Reading a nanobody interface on the penicillinase repressor, one mutation at a time

The target is the penicillinase repressor, a bacterial protein, and the binder is a nanobody of 116 residues. Every structure and every outcome below is a structure prediction model's opinion of the interface; nothing was measured at the bench. Binder residues are numbered sequentially along the chain shown, not by an antibody scheme.

Target sequence: MQLSNSEEQLMEHLWKLEKAFMKDLLEAYPEPKPATTTVATLLKRMIDKKFVAYNEFGNSREYYPLVEKTVYFSKHVNGLISSFFNNSASQFASFFTKGTNLSASELEELRKIIDSEIQKKKK

Starting nanobody: QVQLQESGGGLVQPGGSLRLSCAASGDTSSIYIVGWYRQSPGKQRELVATITSRRGPNHVYSVKGRFTISRENAKNAWYLQMNSLKPEDTGVYYCHAFDFNLDDSWGQGTQVTVSS

Predicted complex (target, then binder):
């Protein structure tokens, strides 16, 4: 299950807001803002995909994400590893660390994250 | 892969109660979100309540205060307790699950009929 690029943009706004009325979502877009009907169509698709739900407050809907950002993007990263890196996290990590302009301090931060995750698995 | 089986539907009078159950089998450790949806005659399935492993229960306003979704971890089961039932609650109730890969599964549904 995947969102379109336009749906991902809207979903990013919703993840940041956590809950939002239509007005809040429109205000989150940079200028030029999309039409209300465009955002409503995207929300309907995202609700049909079960990524978004809402509560009704009178005649207004307050939208909220059902799927967390971390879960959504973890799926995409795992898909990349599977499709292009032979299901090898080490091949992906090698590509990522060599292909980006990470500083030594940023690499040290990554090492600490990996060490922390290893310690969690040992428990 | 996760398989879902609903139970607990039936005929009940207005004001009555039912408890729906959703039993999961297969790779149940991968379940992320469980939701109850209902389909009234001639209408599309609509969300009733959800529960996530990380955020707990949420209910749509039309059933808030009357319905409660819950989870029993030891049995890999989810429940929808339905109180103060109304004729407009009539429909087929489906259990839905997302796993952490966002692959979804549906149960086959259980009929709930509220009529005098």
């Amino acid at each position: 299950m995947q969102l379109s690029n336009s749906e991902e943009q809207l979903m990013e706004h919703l993840w940041k807001l956590e809950k939002a009325f239509m007005k809040d979502l429109l205000e989150a877009y940079p200028e030029p803002k999309p039409a209300t009907t465009t955002v409503a169509t995207l929300l309907k698709r995202m609700i049909d995909k079960k990524f978004v739900a809402y509560n009704e407050f009178g005649n207004s809907r307050e939208y909220y994400p059902l799927v967390e950002k971390t879960v959504y993007f973890s799926k995409h990263v795992n898909g990349l590893i599977s499709s292009f890196f032979n299901n090898s996290a080490s091949q992906f990590a090698s590509f990522f660390t060599k292909g980006t302009n990470l500083s030594a301090s940023e690499l040290e931060e990554l090492r600490k994250i990996i060490d922390s995750e290893i310690q969690k698995k040992k428990k | 892969q996760v398989q879902l089986q609903e139970s607990g539907g039936g005929l009940v009078q207005p004001g009555g109660s039912l408890r729906l159950s959703c039993a999961a089998s297969g790779d149940t450790s991968s379940i992320y979100i469980v939701g109850w949806y209902r389909q009234s005659p001639g209408k599309q399935r609509e969300l009733v309540a959800t529960i996530t492993s990380r955020r707990g229960p949420n209910h749509v306003y039309s059933v808030k205060g009357r319905f409660t979704i819950s989870r029993e971890n030891a049995k890999n089961a989810w429940y929808l307790q339905m109180n103060s039932l109304k004729p407009e609650d009539t429909g087929v109730y489906y259990c839905h699950a997302f796993d952490f890969n966002l692959d979804d599964s549906w149960g086959q549904g259980t009929q709930v009929t509220v009529s005098s």

The starting design was modelled with all three of its binding loops on one patch of the target. The middle of that patch is greasy, formed by the target's Phe51, Leu66, Val67, Val71 and Tyr72, while Lys50, Glu68 and Lys75 bring charge. From the binder's CDR1, Tyr32 lay against Val67, Glu68 and Val71 and hydrogen-bonded to both the side chain and the backbone of Glu68, and Ile33 met Leu66 and Val67. In CDR2, Arg54 formed a salt bridge with Glu68, Arg55 hydrogen-bonded to the backbone of Leu66, and Asn58 hydrogen-bonded to Tyr64. In CDR3, Leu102 touched Phe51, Val67, Val71, Tyr72 and Lys75. Phe98 covered Lys50 and Val67, Phe100 sat on Val71, and His96 rested on Lys50, as did the framework residues Tyr37 and Trp106. Each trial below was compared with the parent sequence, meaning the best design up to that point.

Trial 1 combined two mutations, leucine in place of Ile33 and aspartate in place of Phe98. The variant's predicted affinity for the target decreased sharply, and the parent sequence was kept. Ile33 had touched Leu66 and Val67, and Phe98 had covered Lys50 and Val67; for the double mutant the model could not settle on a binding pose. A likely reason is that aspartate, small and charged, cannot replace a large aromatic ring against Val67, though the pair was not separated.

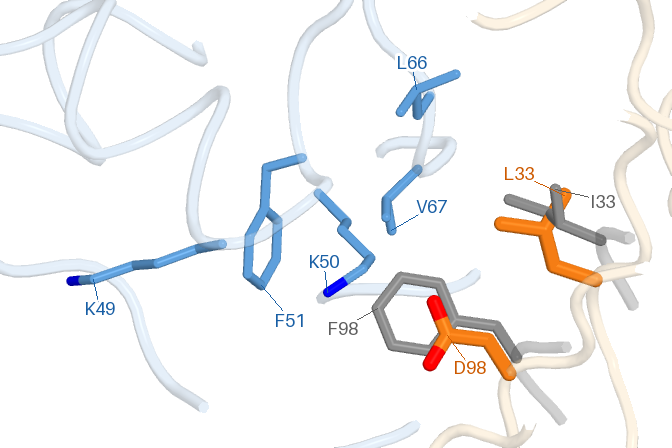
Leucine at 33 and aspartate at 98 (orange) over the old side chains (gray), with the target's Lys49, Lys50, Phe51, Leu66 and Val67 in blue. In every panel, a dashed line is a polar contact in that particular model; the description keeps to bonds found in a majority of the models.

Trial 2 put leucine in place of Tyr32 and glutamine in place of Leu102. If tested, this variant should come out far behind the parent sequence, according to the model, so neither mutation was carried forward. Tyr32 had supplied both hydrogen bonds to Glu68, and Leu102 had filled the greasy centre; no reliable pose remained. Leucine cannot hydrogen-bond through its side chain and glutamine is polar, so either change may have hurt.

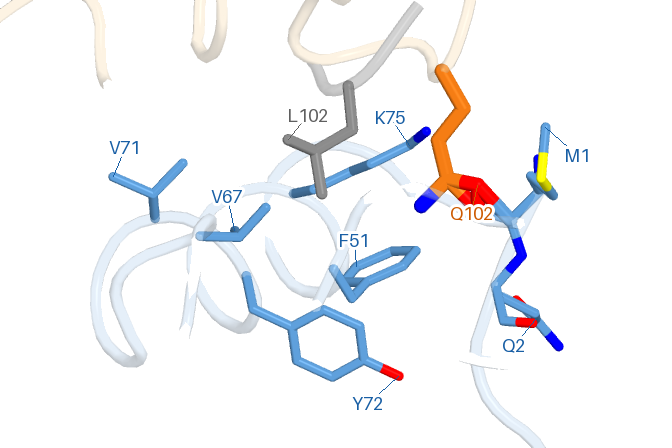
Glutamine in place of Leu102, with the target's Met1, Gln2, Phe51, Val67, Val71, Tyr72 and Lys75.

Trial 3 was a single mutation, valine in place of Leu102. Versus the parent sequence, it is probably a much weaker binder in the model's view, and the parent stood. Leucine had reached five target residues, whereas the valine variant had no trustworthy pose. Valine is also greasy but smaller, which suggests that size matters here as well as polarity.

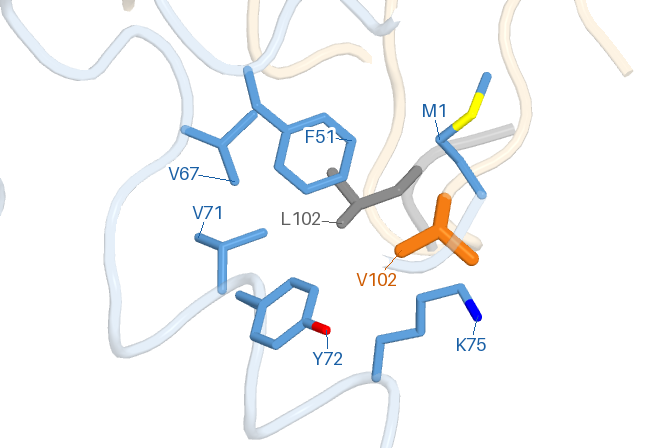
Valine in place of Leu102, laid onto the earlier design's pose, with the target's Met1, Phe51, Val67, Val71, Tyr72 and Lys75.

Trial 4 placed glycine at position 33 in place of isoleucine. The variant's predicted affinity decreased, and the parent sequence was unchanged. Ile33 had covered Leu66 and Val67, and with glycine the pose became uncertain. Glycine has no side chain to offer those two greasy residues, which probably accounts for the loss.

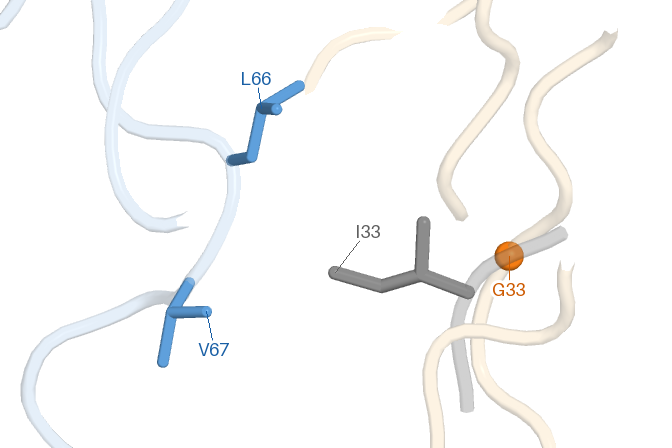
Glycine in place of Ile33, with the target's Leu66 and Val67.

Trial 5 returned to position 102, with isoleucine in place of Leu102. If tested, it should come out behind the parent sequence, by the model's reckoning, and it was set aside. The new side chain still met Phe51 and Lys75 but lost Val67, Val71 and Tyr72. Isoleucine is as greasy as leucine and equal in size, so its different branching may be what fits poorly.

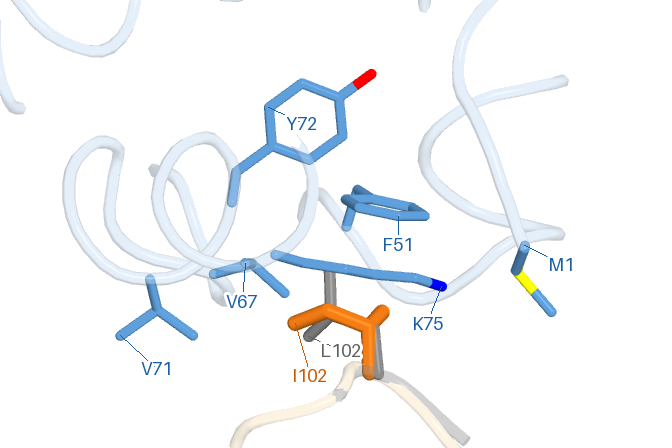
Isoleucine in place of Leu102, with the target's Met1, Phe51, Val67, Val71, Tyr72 and Lys75.

Trial 6 put methionine in place of Phe98. Versus the parent sequence, this variant is probably the stronger binder, as modelled, and it became the new parent. Methionine touched the same two target residues as phenylalanine had, Lys50 and Val67, so the contacts do not explain the gain. One possibility is that its flexible, greasy chain settles more easily there.

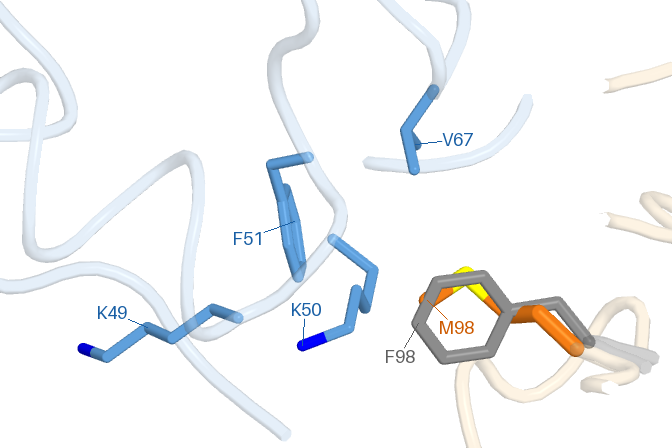
Methionine in place of Phe98, with the target's Lys49, Lys50, Phe51 and Val67.

Trial 7 put glutamate in place of Arg55. The variant's predicted affinity decreased, and the parent with Met98 was retained. Arg55 had hydrogen-bonded to the backbone of Leu66; glutamate held no lasting contact. Asn58 also lost its hydrogen bond to Tyr64, and Met98 lost Val67. A negative charge near the target's acidic Glu68 was probably unwelcome.

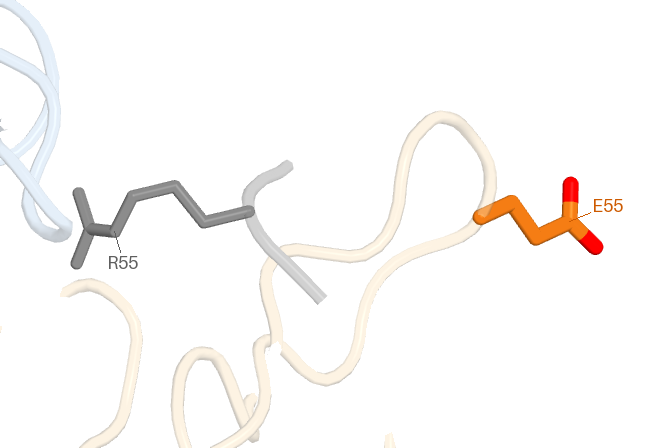
Glutamate in place of Arg55, with the old binder laid onto the new pose; no target residue is close enough to be drawn.

Trial 8 combined alanine in place of Asn101 with valine in place of Leu102. If tested, the pair should come out far behind the parent sequence, the model suggests, and it was dropped. Position 101 only grazed Lys75 before and after. Valine kept Phe51 and Lys75 but lost Val67 and Tyr72, while Arg55 exchanged its hydrogen bond to Leu66 for contact with Tyr64. Valine's smaller size is again a plausible cause.

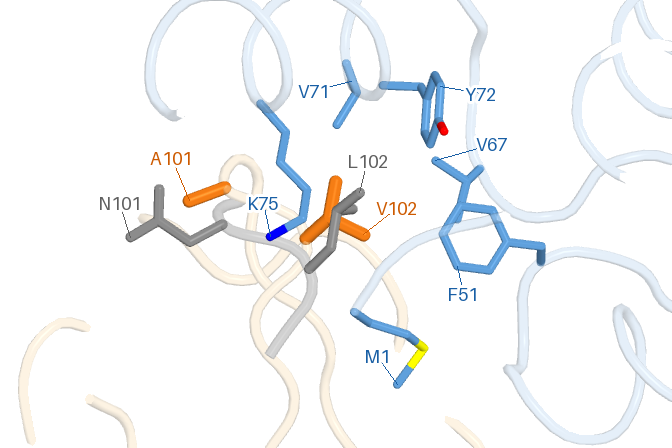
Alanine at 101 and valine at 102, with the target's Met1, Phe51, Val67, Val71, Tyr72 and Lys75.

Trial 9 put proline in place of Phe100. Versus the parent sequence, it is probably the weaker binder, on the model's evidence, and the parent was kept. Phe100 had lain on Val71, which proline only brushed. His96 and Met98 both lost Lys50, and Arg55 left the backbone of Leu66 for that of Glu18. Proline is smaller, not aromatic, and stiffens the chain, any of which could have disturbed the loop.

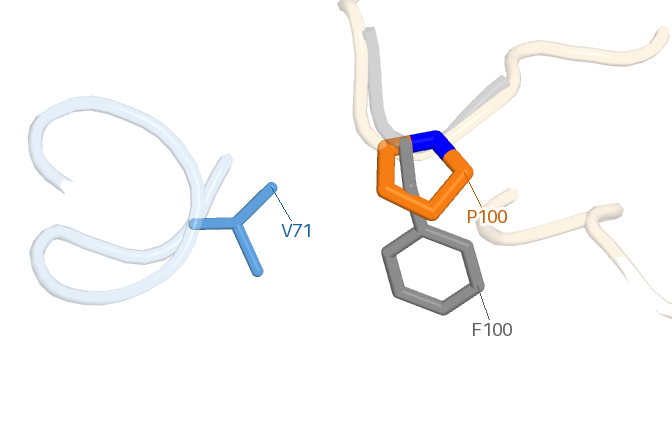
Proline in place of Phe100, with the target's Val71.

Trial 10 paired leucine in place of Ile33 with tyrosine in place of Asp103. The variant's predicted affinity decreased, so the parent sequence did not change. Leu33 kept Leu66 but lost Val67, Tyr103 gave up Asp103's faint touch on Met1, and Tyr32 lost its hydrogen bond to the Glu68 side chain. Leucine's altered shape may have played a part, but the two mutations cannot be told apart.

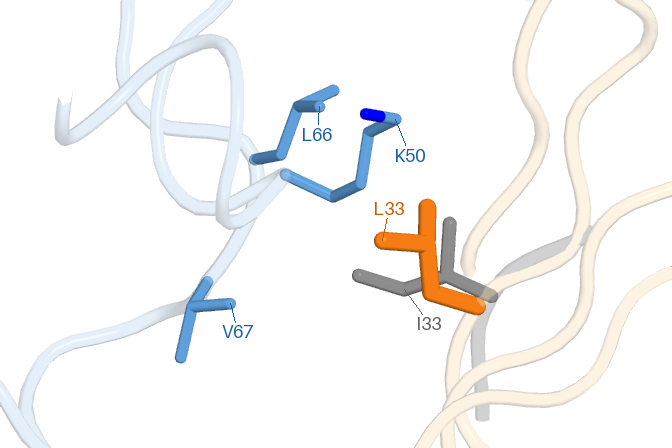
Leucine in place of Ile33, with the target's Lys50, Leu66 and Val67.

Trial 11 combined tyrosine in place of Phe100 with phenylalanine in place of Leu102. If tested, the variant should come out ahead of the parent sequence, the model predicts, and both mutations were carried forward. Tyr100 stayed on Val71, and Phe102 met Phe51, Val67, Val71, Tyr72 and Lys75, adding Val71 to leucine's set. Arg54 gained a hydrogen bond to Thr70, although Ile33 lost Val67. A larger aromatic ring at 102 probably covers more of the greasy centre, but the credit belongs to the pair.

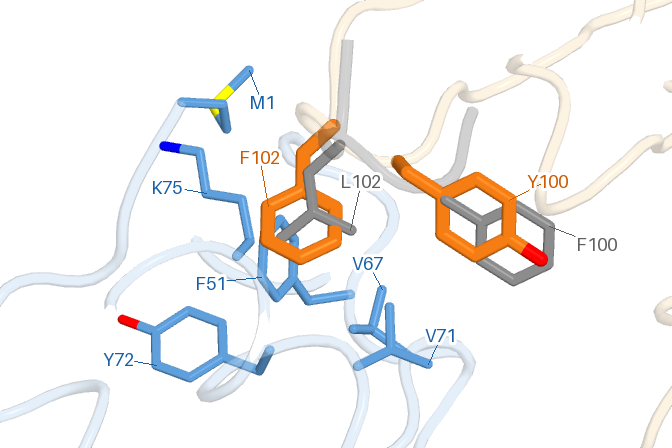
Tyrosine at 100 and phenylalanine at 102, with the target's Met1, Phe51, Val67, Val71, Tyr72 and Lys75.

Trial 12 put glutamine in place of Tyr32 and tyrosine in place of Arg55. Versus the parent sequence, this is probably a much weaker binder, by prediction, and it was not kept. Tyr32 had touched Val67 and Val71 and hydrogen-bonded to Glu68, which Arg55 also contacted; the variant had no dependable pose. Glutamine lacks the aromatic ring and tyrosine lacks arginine's charge, so both changes are suspects.

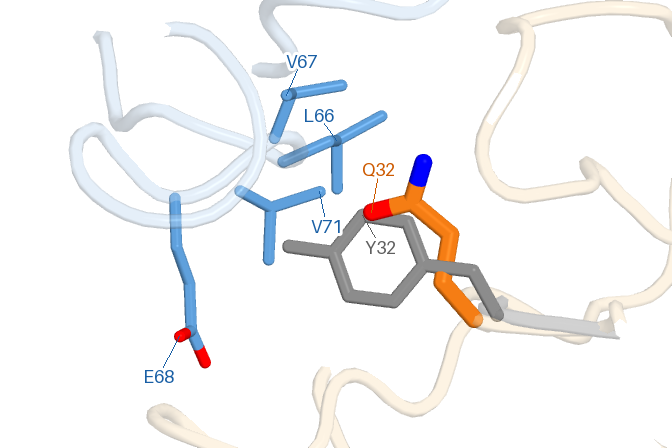
Glutamine in place of Tyr32, with the target's Leu66, Val67, Glu68 and Val71.

Trial 13 put tyrosine in place of Phe102. The variant's predicted affinity decreased sharply, and Phe102 stayed in the parent sequence. Tyrosine kept every contact but Val71, and Asn101 even gained a hydrogen bond to Lys75, while Met98 lost Val67. The added polar hydroxyl may sit badly among greasy residues, yet the contacts hardly explain so large a drop.

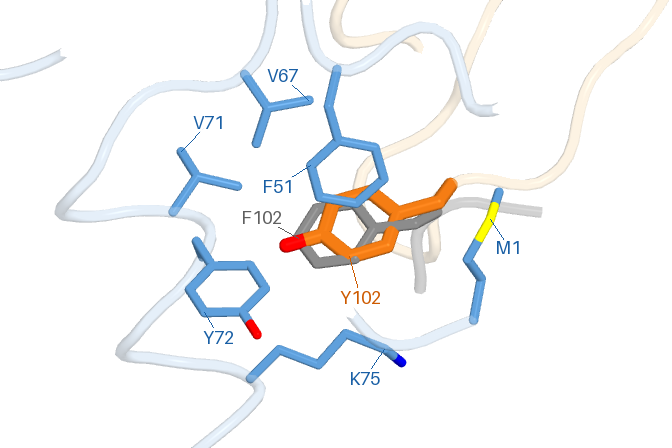
Tyrosine in place of Phe102, with the target's Met1, Phe51, Val67, Val71, Tyr72 and Lys75.

Trial 14 put lysine in place of both Thr50 and Arg55. If tested, it should come out far behind the parent sequence, in the model's estimate, and it was rejected. Lys50 of the binder gained a firmer hold on Leu66, but Lys55 lost arginine's contacts with Leu66 and Glu68. Arg54 came off Glu68, and Asn58 lost its bond to Tyr64. Positive charge alone apparently did not replace arginine, though the two lysines were never separated.

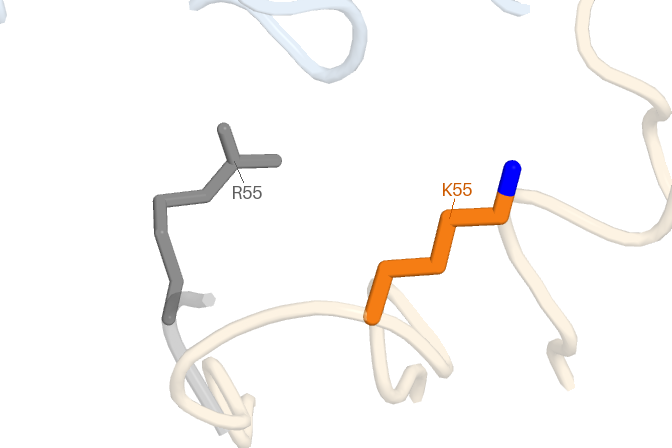
Lysine in place of Arg55, with the old binder laid onto the new pose; no target residue is close enough to be drawn.

Trial 15 combined glutamate in place of Met98 with phenylalanine in place of Asn101. Versus the parent sequence, it is probably a much weaker binder, as computed, and the parent stood. Met98 had covered Lys50 and Val67, and Asn101 had only skimmed Met1 and Lys75; the new pose was unreliable. A charged glutamate is a poor match for Val67, which may matter more than any attraction to Lys50.

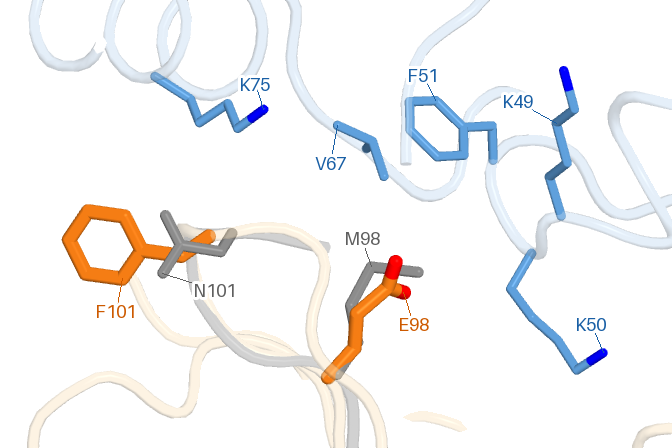
Glutamate at 98 and phenylalanine at 101, laid onto the earlier design's pose, with the target's Lys49, Lys50, Phe51, Val67 and Lys75.

Trial 16 tested asparagine in place of Tyr32 alone. The variant's predicted affinity decreased sharply, and Tyr32 was retained. Tyrosine's contacts with Val67 and Val71 and its hydrogen bonds to Glu68 gave way to an unsettled pose. Asparagine is polar but small and has no ring, so it probably cannot cover the valines.

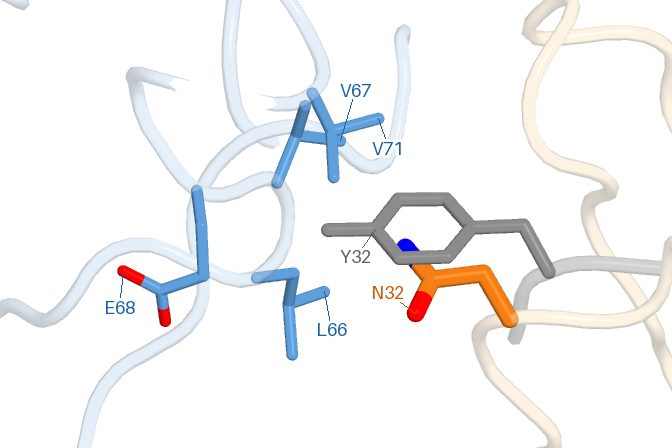
Asparagine in place of Tyr32, with the target's Leu66, Val67, Glu68 and Val71.

Trial 17 put methionine in place of Val34 and asparagine in place of Asp104. If tested, the variant should come out ahead of the parent sequence, the model indicates, and both mutations entered the new parent. Position 34 touched no target residue before or after. Asp104 had merely grazed Met1 and Lys50, whereas Asn104 hydrogen-bonded to the backbone of Lys49 and lay against Lys50. That new contact may explain the gain, but a contribution from Met34 cannot be excluded.

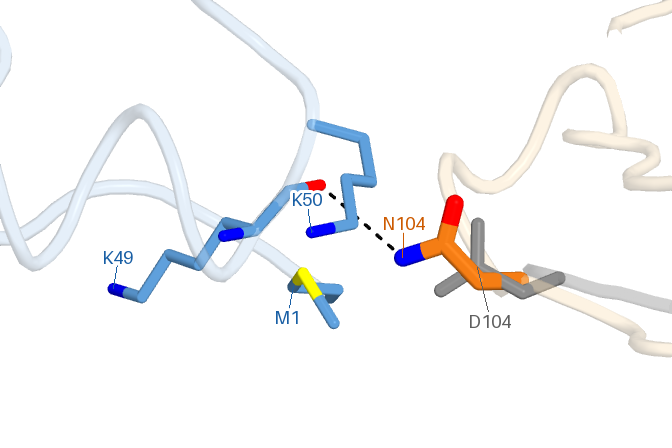
Asparagine in place of Asp104, with the target's Met1, Lys49 and Lys50.

Trial 18 put valine in place of Ile33 and leucine in place of Phe102. Versus the parent sequence, it is probably a much weaker binder, the model judged, and the parent was kept. Val33 only skimmed Leu66, and Leu102 lost Val71. Arg54 lost Thr70 and Arg55 lost its hydrogen bond to Leu66, despite new contacts from Tyr32, Leu47 and Thr50. Both replacements are smaller, which probably left the greasy patch less well covered.

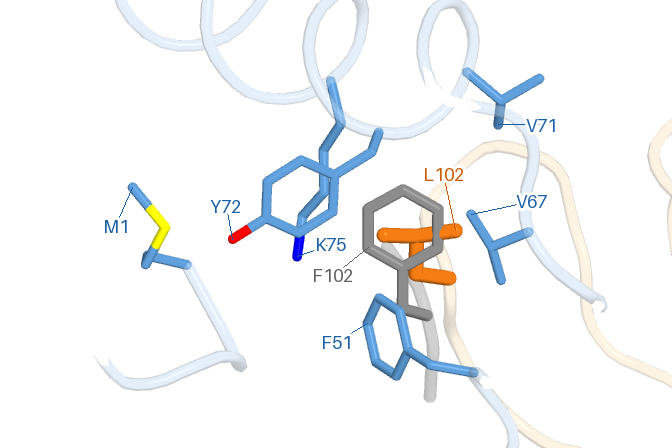
Leucine in place of Phe102, with the target's Met1, Phe51, Val67, Val71, Tyr72 and Lys75.

The best design overall was therefore the variant from trial 17, carrying Met34, Met98, Tyr100, Phe102 and Asn104. It was predicted to be far better than the starting design, with a confidently modelled interface.

Final nanobody: QVQLQESGGGLVQPGGSLRLSCAASGDTSSIYIMGWYRQSPGKQRELVATITSRRGPNHVYSVKGRFTISRENAKNAWYLQMNSLKPEDTGVYYCHAMDYNFDNSWGQGTQVTVSS

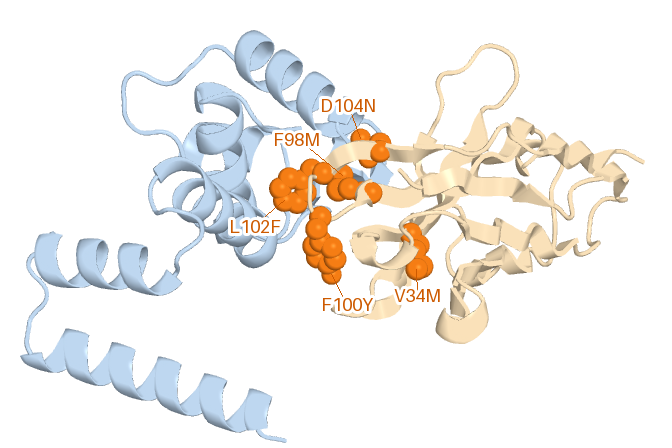
The whole final complex, target in pale blue and binder in pale orange, with the side chains that differ from the start as orange spheres.

What, then, does this target want from a binder? The predictions favor a large, greasy side chain at position 102, set among Phe51, Val67, Val71, Tyr72 and Lys75. Phenylalanine belonged to the best design, though it arrived together with Tyr100; valine, isoleucine and tyrosine each lost ground when tried alone. At 98, over Lys50 and Val67, they favor methionine over phenylalanine, and both acidic replacements failed, though each had a partner mutation. At 100, an aromatic residue on Val71 looks preferable to proline.

In CDR1, the predictions favor keeping Tyr32, which joins a ring over Val67 and Val71 to hydrogen bonds with Glu68; asparagine alone was costly, and leucine and glutamine failed in pairs. Ile33 is best kept against Leu66: glycine alone was worse, and leucine and valine did poorly in company. In CDR2, arginine at 55 suits the backbone of Leu66 and the acidic Glu68. Glutamate alone was worse there, while lysine and tyrosine failed only in combinations. Arg54, never mutated, held a salt bridge with Glu68 in the final model. Asparagine at 104 is promising for its hydrogen bond to the backbone of Lys49, with the doubt that Met34 came with it. Above all, the predictions advise against putting small or polar side chains over the greasy centre, or negative charge beside Glu68.